Mutations in an antibody Fv modelled against a BlaI/MecI/CopY family transcriptional regulator

The starting design was an antibody Fv whose heavy chain (HC) and light chain (LC) both lay against one face of the target, a BlaI/MecI/CopY family transcriptional regulator from the PVC group. All structures and outcomes described here were computed, so any effect on binding is a prediction that has not been measured.

Target sequence: MDRCEPDKLSRRERQIMDLLFENKELSALDVQERMEDAPGYSAVRTMLRLLEEKGHVTHRTSGRKYLYTPVQSRRSASRGAMRRLLNTFFDNSAEQAIASLLDISSGKLNPEEYGRLSALIEKAKRR

Starting design: VH: EVQLLESGGGLVQPGGSLRLSCAASGISLSSNGWMYWVRQAPGKGLEWIGSIELADNPETYYADSAKGRFTISRDNSKNTLYLQMNSLRAEDTAVYYCARTTKRTRRHMALWGQGTLVTVSS VL: DIQMTQSPSSLSASVGDRVTITCQASESVEDILFAWYQQKPGKAPKLLIYRASILQSGVPSRFSGSGSGTDFTLTISSLQPEDFATYYCQQLFYGEEVYATFGGGTKVEIK

Predicted complex (target, then binder):
């Protein structure tokens, strides 16, 4: 059971979570600098505080700054994101999602990577 | 053309109060950004006094020398920033500048007024 | 709060000279929050350089800024008569407190 469900995150709050997963640890200023069409500094601090109240982030103090990190591991968060993507765009079909990923990756995978992917598929079949 | 014009300076006795105004033209104080009050005592350097973020729910910040005595406020309908100064002391004698960011400079004091002189003397 | 120490406090130089002004912070400063200002007598300060190294619009290319962390430098590659002024470094701080600190200033006099 996924205990870190992203229910009720605003679009801006999701942008912040994505930045924190990408960068591991950011101050409020760092978040503001990296957001597209960023809101004001006070608004970013408020969103970080609300995310912490909701249990999505934690912080440590470094001097007079807070440095924020996600509570959920990147691996756990990526599994949740994959589940949402399947549900939203692919009718919960792994086949449709994999087909789309291979299409997006066209020309970016080498023969060794294709071999490893084939091996993963073969392993999954033996279960 | 963007301009900032300070006014309200003058002679005041210690313990007195004074309100400075910073009227903006060519730029809205309801647009996102920051504004600042900076002072300069005669023959001395620049001292930051306080900041306000130009947002719907603005926060203000003050230098230790100003905390508890000075208050920054904004009136969007008059496109004007204020500095209310209470419990004035001789060491508050200075030229007071307001400053504002632009979109390009984000947090830096790109726009300055010409300053208004405050003299605190018995 | 972060203290900013400028050197020298004053200098005299000839037209055409290369002038270097330094600013040392007591703690590391974010480059994106560091700036240089010019102030001529009787006038308001003017932003010269922001984000440590970006020239403000209308500032001559003979001005440049460099440095990071605790050590920052303003350079005037070929001093002109109109560069007679006092120069200030500044840092902005954005954390749980928000504040700014200026250096003590460097007065540049033309010989």
């Amino acid at each position: 059971m996924d205990r870190c469900e992203p229910d009720k995150l605003s679009r801006r709050e999701r942008q912040i979570m994505d930045l924190l997963f990408e960068n591991k640890e950011l101050s409020a200023l760092d978040v503001q600098e990296r957001m597209e069409d960023a809101p004001g500094y006070s608004a970013v601090r408020t969103m970080l505080r609300l995310l912490e109240e909701k249990g999505h982030v934690t912080h440590r103090t470094s001097g007079r700054k807070y440095l924020y990190t996600p509570v959920q591991s990147r691996r756990s968060a990526s599994r949740g994101a994959m589940r949402r993507l399947l549900n939203t765009f692919f009718d919960n079909s792994a086949e449709q999602a994999i087909a789309s990923l291979l299409d997006i990756s066209s020309g970016k995978l080498n023969p060794e990577e294709y071999g490893r992917l084939s091996a993963l598929i073969e392993k999954a079949k033996r279960r | 053309e963007v301009q900032l014009l300070e006014s309200g300076g003058g002679l005041v006795q210690p313990g007195g109060s004074l309100r400075l105004s910073c009227a903006a033209s060519g730029i809205s104080l309801s647009s996102n950004g920051w504004m600042y009050w900076v002072r300069q005592a005669p023959g001395k350097g620049l001292e930051w006094i306080g900041s306000i973020e130009l947002a719907d729910n603005p926060e203000t910040y003050y230098a230790d020398s100003a905390k508890g005595r000075f208050t920054i406020s904004r009136d969007n309908s008059k496109n004007t920033l204020y500095l209310q100064m209470n419990s004035l002391r001789a060491e508050d004698t200075a030229v007071y500048y307001c400053a504002r960011t632009t979109k390009r400079t984000r947090r830096h004091m790109a726009l300055w007024g010409q300053g208004t002189l405050v003299t605190v003397s018995s | 709060d972060i203290q900013m120490t400028q050197s020298p406090s004053s200098l005299s130089a000839s037209v055409g000279d290369r002038v270097t002004i330094t600013c040392q912070a007591s703690e590391s400063v974010e480059d994106i929050l560091f700036a240089w200002y010019q102030q001529k007598p009787g006038k308001a300060p003017k932003l010269l350089i922001y984000r440590a190294s970006i020239l403000q619009s209308g500032v001559p290319s003979r001005f440049s800024g460099s440095g990071s962390g605790t050590d920052f430098t303003l350079t005037i590659s070929s001093l002109q008569p109109e560069d007679f002024a006092t120069y200030y470094c500044q840092q902005l701080f954005y954390g749980e407190e928000v504040y700014a600190t200026f250096g003590g200033g460097t007065k540049v006099e033309i010989k």

Residues are numbered sequentially along each chain. Binder residues carry HC or LC, and those without a prefix belong to the target. HC Arg106 and HC Arg107 in CDR-H3, together with CDR-L1, faced the target helix bearing Leu29, Asp30, Gln32 and Glu33. On a second helix, Tyr41 was surrounded by HC Trp34, HC Glu53, LC Tyr94, LC Gly95 and LC Val98. CDR-L3 also reached Arg45 on that helix, Arg64 in a loop and Tyr66 in a strand. Each mutant was made from the working design, the best one up to that point, and compared with it.

The first mutant combined HC Arg107 to Trp with LC Leu33 to Met and was inferior by the score. HC Arg107 had rested against Leu29, hydrogen-bonded to Gln32 and formed a salt bridge with Glu33. Tryptophan lay against Leu29 and Glu33 but made neither polar interaction, while LC Met33 touched Leu29 as the leucine had. The lost polar contacts were the likelier cause, although the two mutations were not separated.

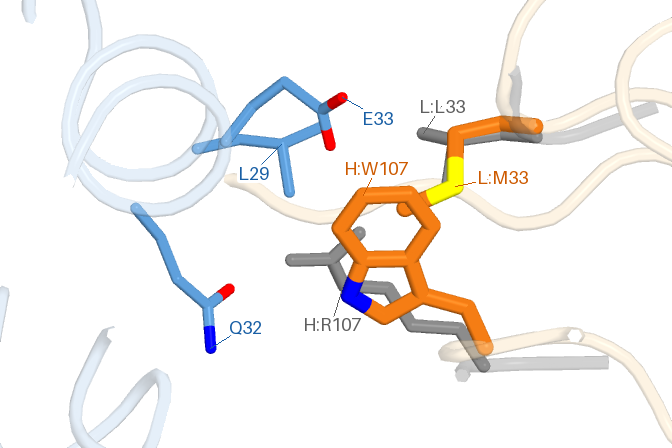
HC Arg107 to Trp and LC Leu33 to Met near Leu29, Gln32 and Glu33, with old side chains in gray, new ones in orange and target residues in blue. Dashes in these pictures mark polar contacts in a single prediction; only those that persist from model to model count as bonds in the text.

HC Arg106 to Lys with LC Tyr94 to Phe was superior by the score and became the working design. The lysine preserved the salt bridge to Glu33. In CDR-L3, the phenylalanine stayed against Leu29 and Tyr41, and a backbone hydrogen bond to Tyr41 appeared. A ring without a hydroxyl may suit these largely nonpolar neighbours, but the gain could not be assigned to either mutation.

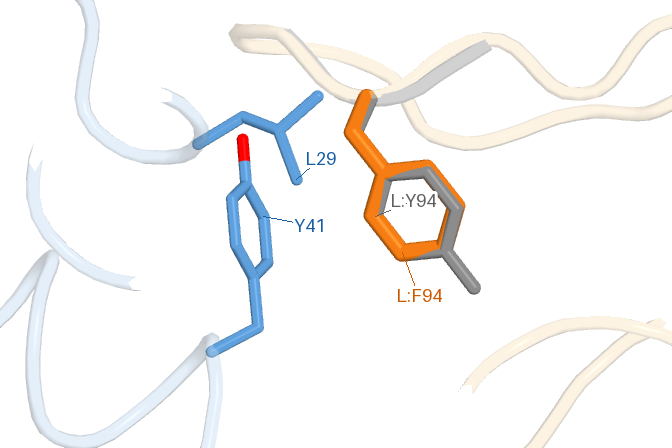
LC Tyr94 to Phe beside Leu29 and Tyr41.

Changing LC Phe93 to Val and LC Tyr99 to Phe left the score essentially level. The valine only grazed Arg64, where LC Phe93 had made firm contact, whereas LC Phe99 sat against it more fully than the tyrosine had. Arg64 also exchanged its salt bridge with LC Asp1 for one with LC Glu27, and LC Glu96 gained a backbone hydrogen bond with Arg45. The losses and gains apparently offset each other, and the working design was retained.

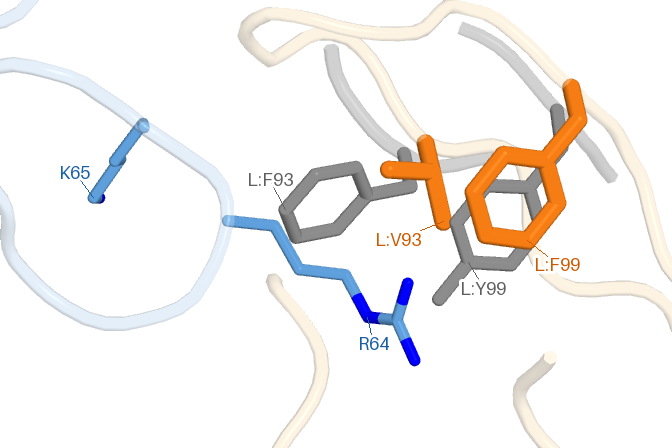
LC Phe93 to Val and LC Tyr99 to Phe near Arg64 and Lys65.

The score rated HC Arg107 to Tyr, paired with LC Phe94 to Tyr, inferior. HC Tyr107 contacted Leu29 and hydrogen-bonded to Glu33, but the salt bridge and the bond to Gln32 were gone. As with tryptophan, a neutral ring seemed a poor substitute for the charged arginine, though restoring LC Tyr94 may also have contributed. That tyrosine kept the backbone hydrogen bond to Tyr41, so the bond did not require phenylalanine.

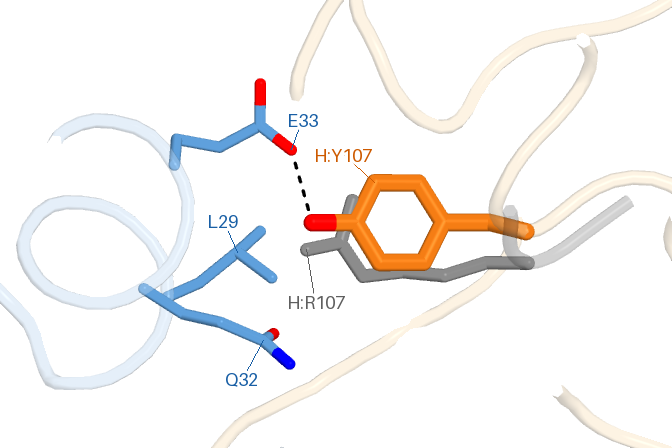
HC Arg107 to Tyr among Leu29, Gln32 and Glu33.

LC Glu30 to Lys, a single mutation in CDR-L1, proved superior by the score and was carried forward. The glutamate had formed a salt bridge with Lys65 while lying close to the like-charged Asp30. Lysine reversed this arrangement, pairing with Asp30 and lying near Lys65, and it added a contact with Leu29. Complementing the acidic helix, with a hydrocarbon stem against the leucine, appeared to be worth more than pairing with Lys65.

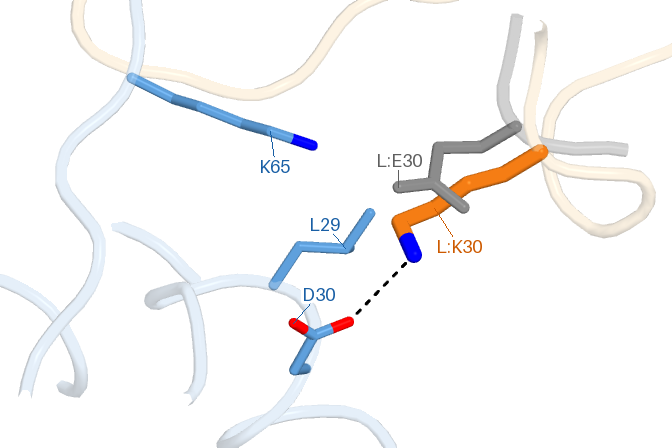
LC Glu30 to Lys with Leu29, Asp30 and Lys65.

With LC Phe94 to Leu and LC Gly95 to Pro, the mutant was greatly inferior by the score. No reliable complex was predicted, so its contacts could not be read. In the working design, LC Phe94 had lain against Leu29 and Tyr41, and the LC Gly95 backbone had hydrogen-bonded to Tyr41. Proline restricts the backbone and has no amide hydrogen, which could have disturbed this loop, and the aromatic ring was lost at the same time.

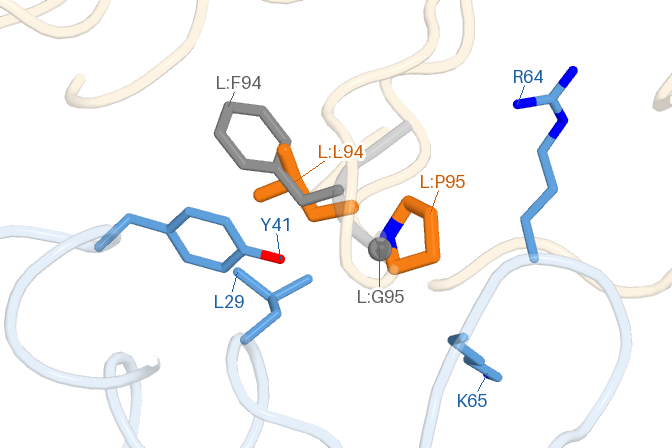
LC Gly95 to Pro and LC Phe94 to Leu, drawn with Leu29, Tyr41, Arg64 and Lys65.

LC Phe94 to Tyr with LC Gly95 to Arg gave a far inferior score, again without a dependable placement on the target. Tyrosine at LC position 94 had been accommodated in earlier complexes, which pointed to the arginine. A long, positive side chain in place of glycine might have been both crowded and repelled near Arg64 and Lys65.

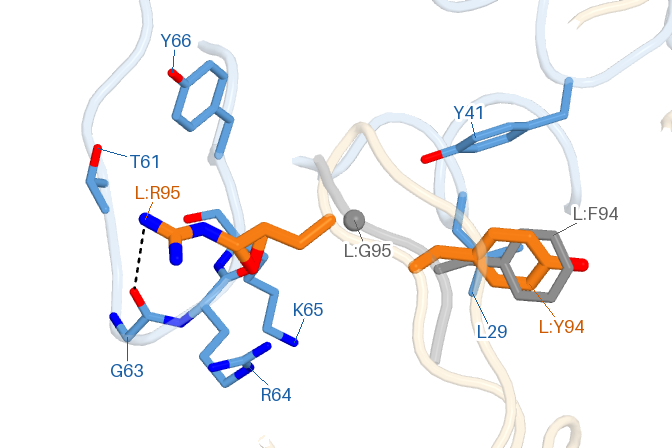
LC Gly95 to Arg and LC Phe94 to Tyr, with Leu29, Tyr41 and nearby target residues including Arg64, Lys65 and Tyr66.

A mutant carrying HC Arg107 to Pro and LC Gly95 to Leu was inferior by a wide margin, and its position on the target was uncertain. Proline could not supply the arginine's interactions with Gln32 and Glu33, while leucine added bulk where the glycine backbone had met Tyr41. Either change could have accounted for the result.

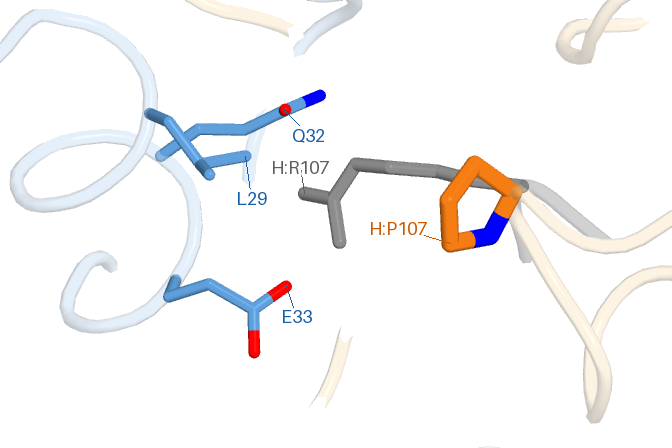
HC Arg107 to Pro with Leu29, Gln32 and Glu33, the mutant laid onto the earlier design's pose.

LC Arg51 to Lys together with LC Tyr99 to Leu was superior by the score, and both entered the working design. LC Arg51 in CDR-L2 had formed a salt bridge with Glu33, whereas the lysine made no consistent target contact. LC Leu99, like the tyrosine, only brushed Arg64. LC Lys30 was no longer close to Lys65, which may have eased repulsion, but the contacts did not clearly explain the improvement.

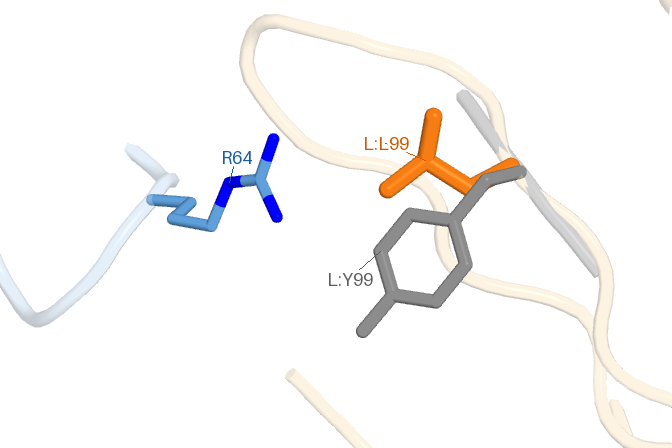
LC Tyr99 to Leu near Arg64.

Combining HC Glu53 to Leu with LC Leu33 to Tyr made the design far inferior by the score and yielded no trustworthy complex. HC Glu53 in CDR-H2 had lain against Gly40 and Tyr41, hydrogen-bonding to the backbone of Tyr41 and Ser42 and to the Ser42 side chain. A carboxylate suits the exposed amide groups at the start of a helix, and a leucine side chain cannot accept such bonds. The larger LC Tyr33 may also have crowded Leu29.

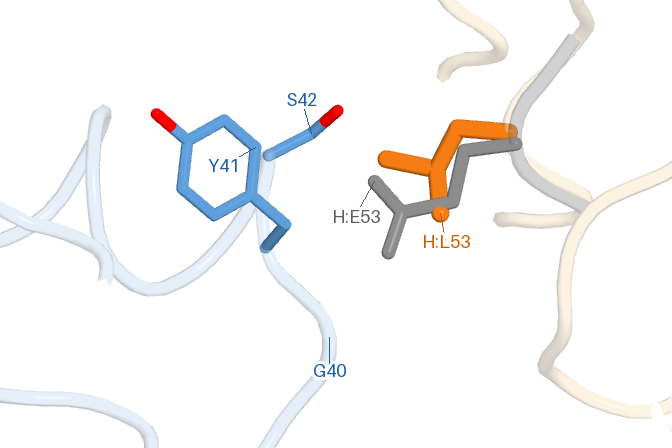
HC Glu53 to Leu with Gly40, Tyr41 and Ser42, the mutant laid onto the earlier design's pose.

The pair HC Glu53 to Asp and LC Gly95 to Ala was greatly inferior by the score. The shorter aspartate kept the hydrogen bonds to Ser42 but lost the bond to the Tyr41 backbone and the close fit against Gly40 and Tyr41. LC Ala95 retained its backbone bond to Tyr41 and touched Lys65. Elsewhere, HC Glu59 gained a salt bridge with Arg49, and LC Glu97 lost its own with Arg64. The reach of HC Glu53 therefore seemed to matter along with its charge, although the alanine could have shared in the loss.

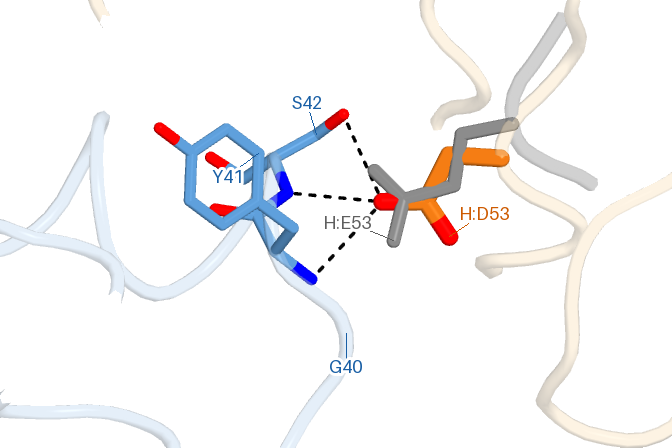
HC Glu53 to Asp beside Gly40, Tyr41 and Ser42.

HC Lys106 to Arg with LC Glu96 to Asp was inferior by the score. The restored arginine still paired with Glu33. LC Glu96 had formed a salt bridge with Arg45 and rested against Tyr66, and aspartate lost both, making instead a backbone hydrogen bond with Arg45 and a closer contact with Arg64. The bond between its backbone and that of Arg64 persisted. The shorter acid probably fell short of the Arg45 charge, though the reversion at HC position 106 may have counted too.

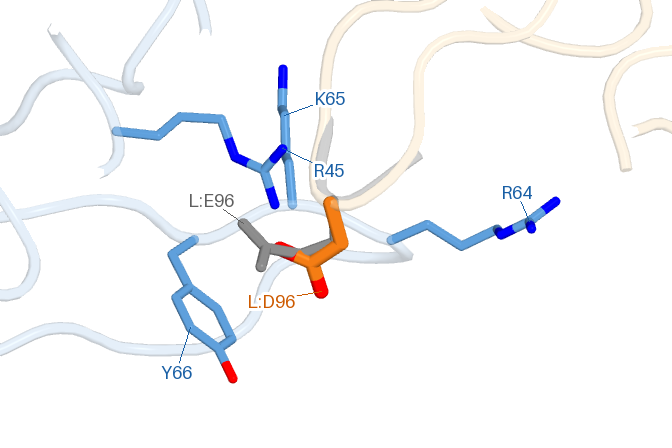
LC Glu96 to Asp among Arg45, Arg64, Lys65 and Tyr66.

For HC Glu53 to Val with LC Lys30 to Tyr, the score was far inferior, and the model settled on no clear binding arrangement. Valine could not reproduce the glutamate's hydrogen bonds to Tyr41 and Ser42, and tyrosine could not form the lysine's salt bridge with Asp30. Two separate polar anchors were presumably lost at once.

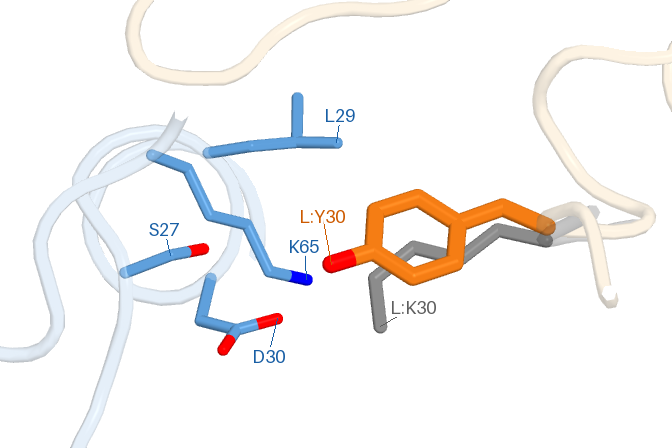
LC Lys30 to Tyr with Ser27, Leu29, Asp30 and Lys65, the mutant laid onto the earlier design's pose.

LC Gly95 to Glu, made alone, was inferior by the score. The backbone hydrogen bond to Tyr41 survived, and the new side chain lay against Arg64 and Lys65 without forming a salt bridge. Arg64 gained a contact with LC Ile2 but lost those with LC Phe93 and LC Glu97. A side chain here thus appeared to disturb the fit of CDR-L3 around Arg64, even when its charge complemented the target.

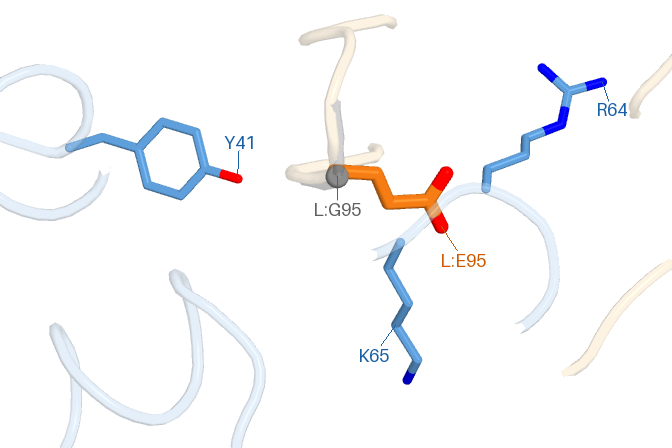
LC Gly95 to Glu near Tyr41, Arg64 and Lys65.

The best design overall carried HC Arg106 to Lys, LC Glu30 to Lys, LC Arg51 to Lys, LC Tyr94 to Phe and LC Tyr99 to Leu. It was far superior to the starting design by the score, and its interface was predicted with confidence.

Final design: VH: EVQLLESGGGLVQPGGSLRLSCAASGISLSSNGWMYWVRQAPGKGLEWIGSIELADNPETYYADSAKGRFTISRDNSKNTLYLQMNSLRAEDTAVYYCARTTKRTKRHMALWGQGTLVTVSS VL: DIQMTQSPSSLSASVGDRVTITCQASESVKDILFAWYQQKPGKAPKLLIYKASILQSGVPSRFSGSGSGTDFTLTISSLQPEDFATYYCQQLFFGEEVLATFGGGTKVEIK

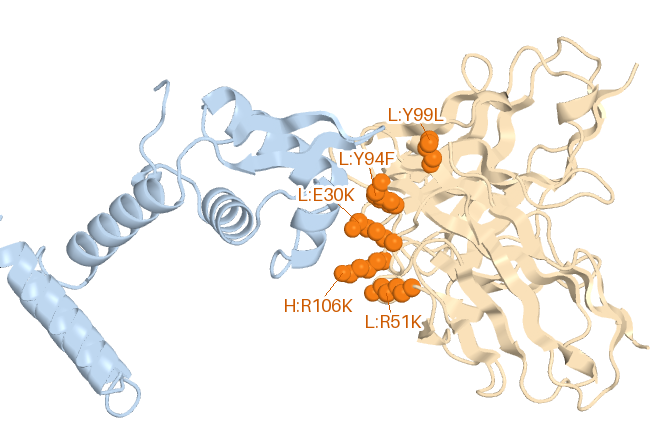
The whole final complex, with the target in pale blue, the binder in pale orange and side chains that differ from the start as orange spheres.

Against this target, the predictions favored positive side chains facing the acidic helix, with LC Lys30 at Asp30, HC Lys106 at Glu33, and HC Arg107 spanning Gln32 and Glu33. They favored nonpolar cover for Leu29 and Tyr41, supplied by LC Phe94, LC Ile32, LC Leu33, LC Val98 and HC Trp34. Full-length glutamates were preferred at HC position 53, for the Tyr41 and Ser42 backbone, and at LC position 96, for Arg45, while glycine was preferred at LC position 95. Most of these preferences were inferred from paired mutations or contacts, and only those at LC positions 30 and 95 were tested singly. The predictions argued against an acid beside Asp30, neutral replacements for HC Arg107, shorter or nonpolar replacements for HC Glu53, aspartate at LC position 96, and every side chain tried in place of LC Gly95.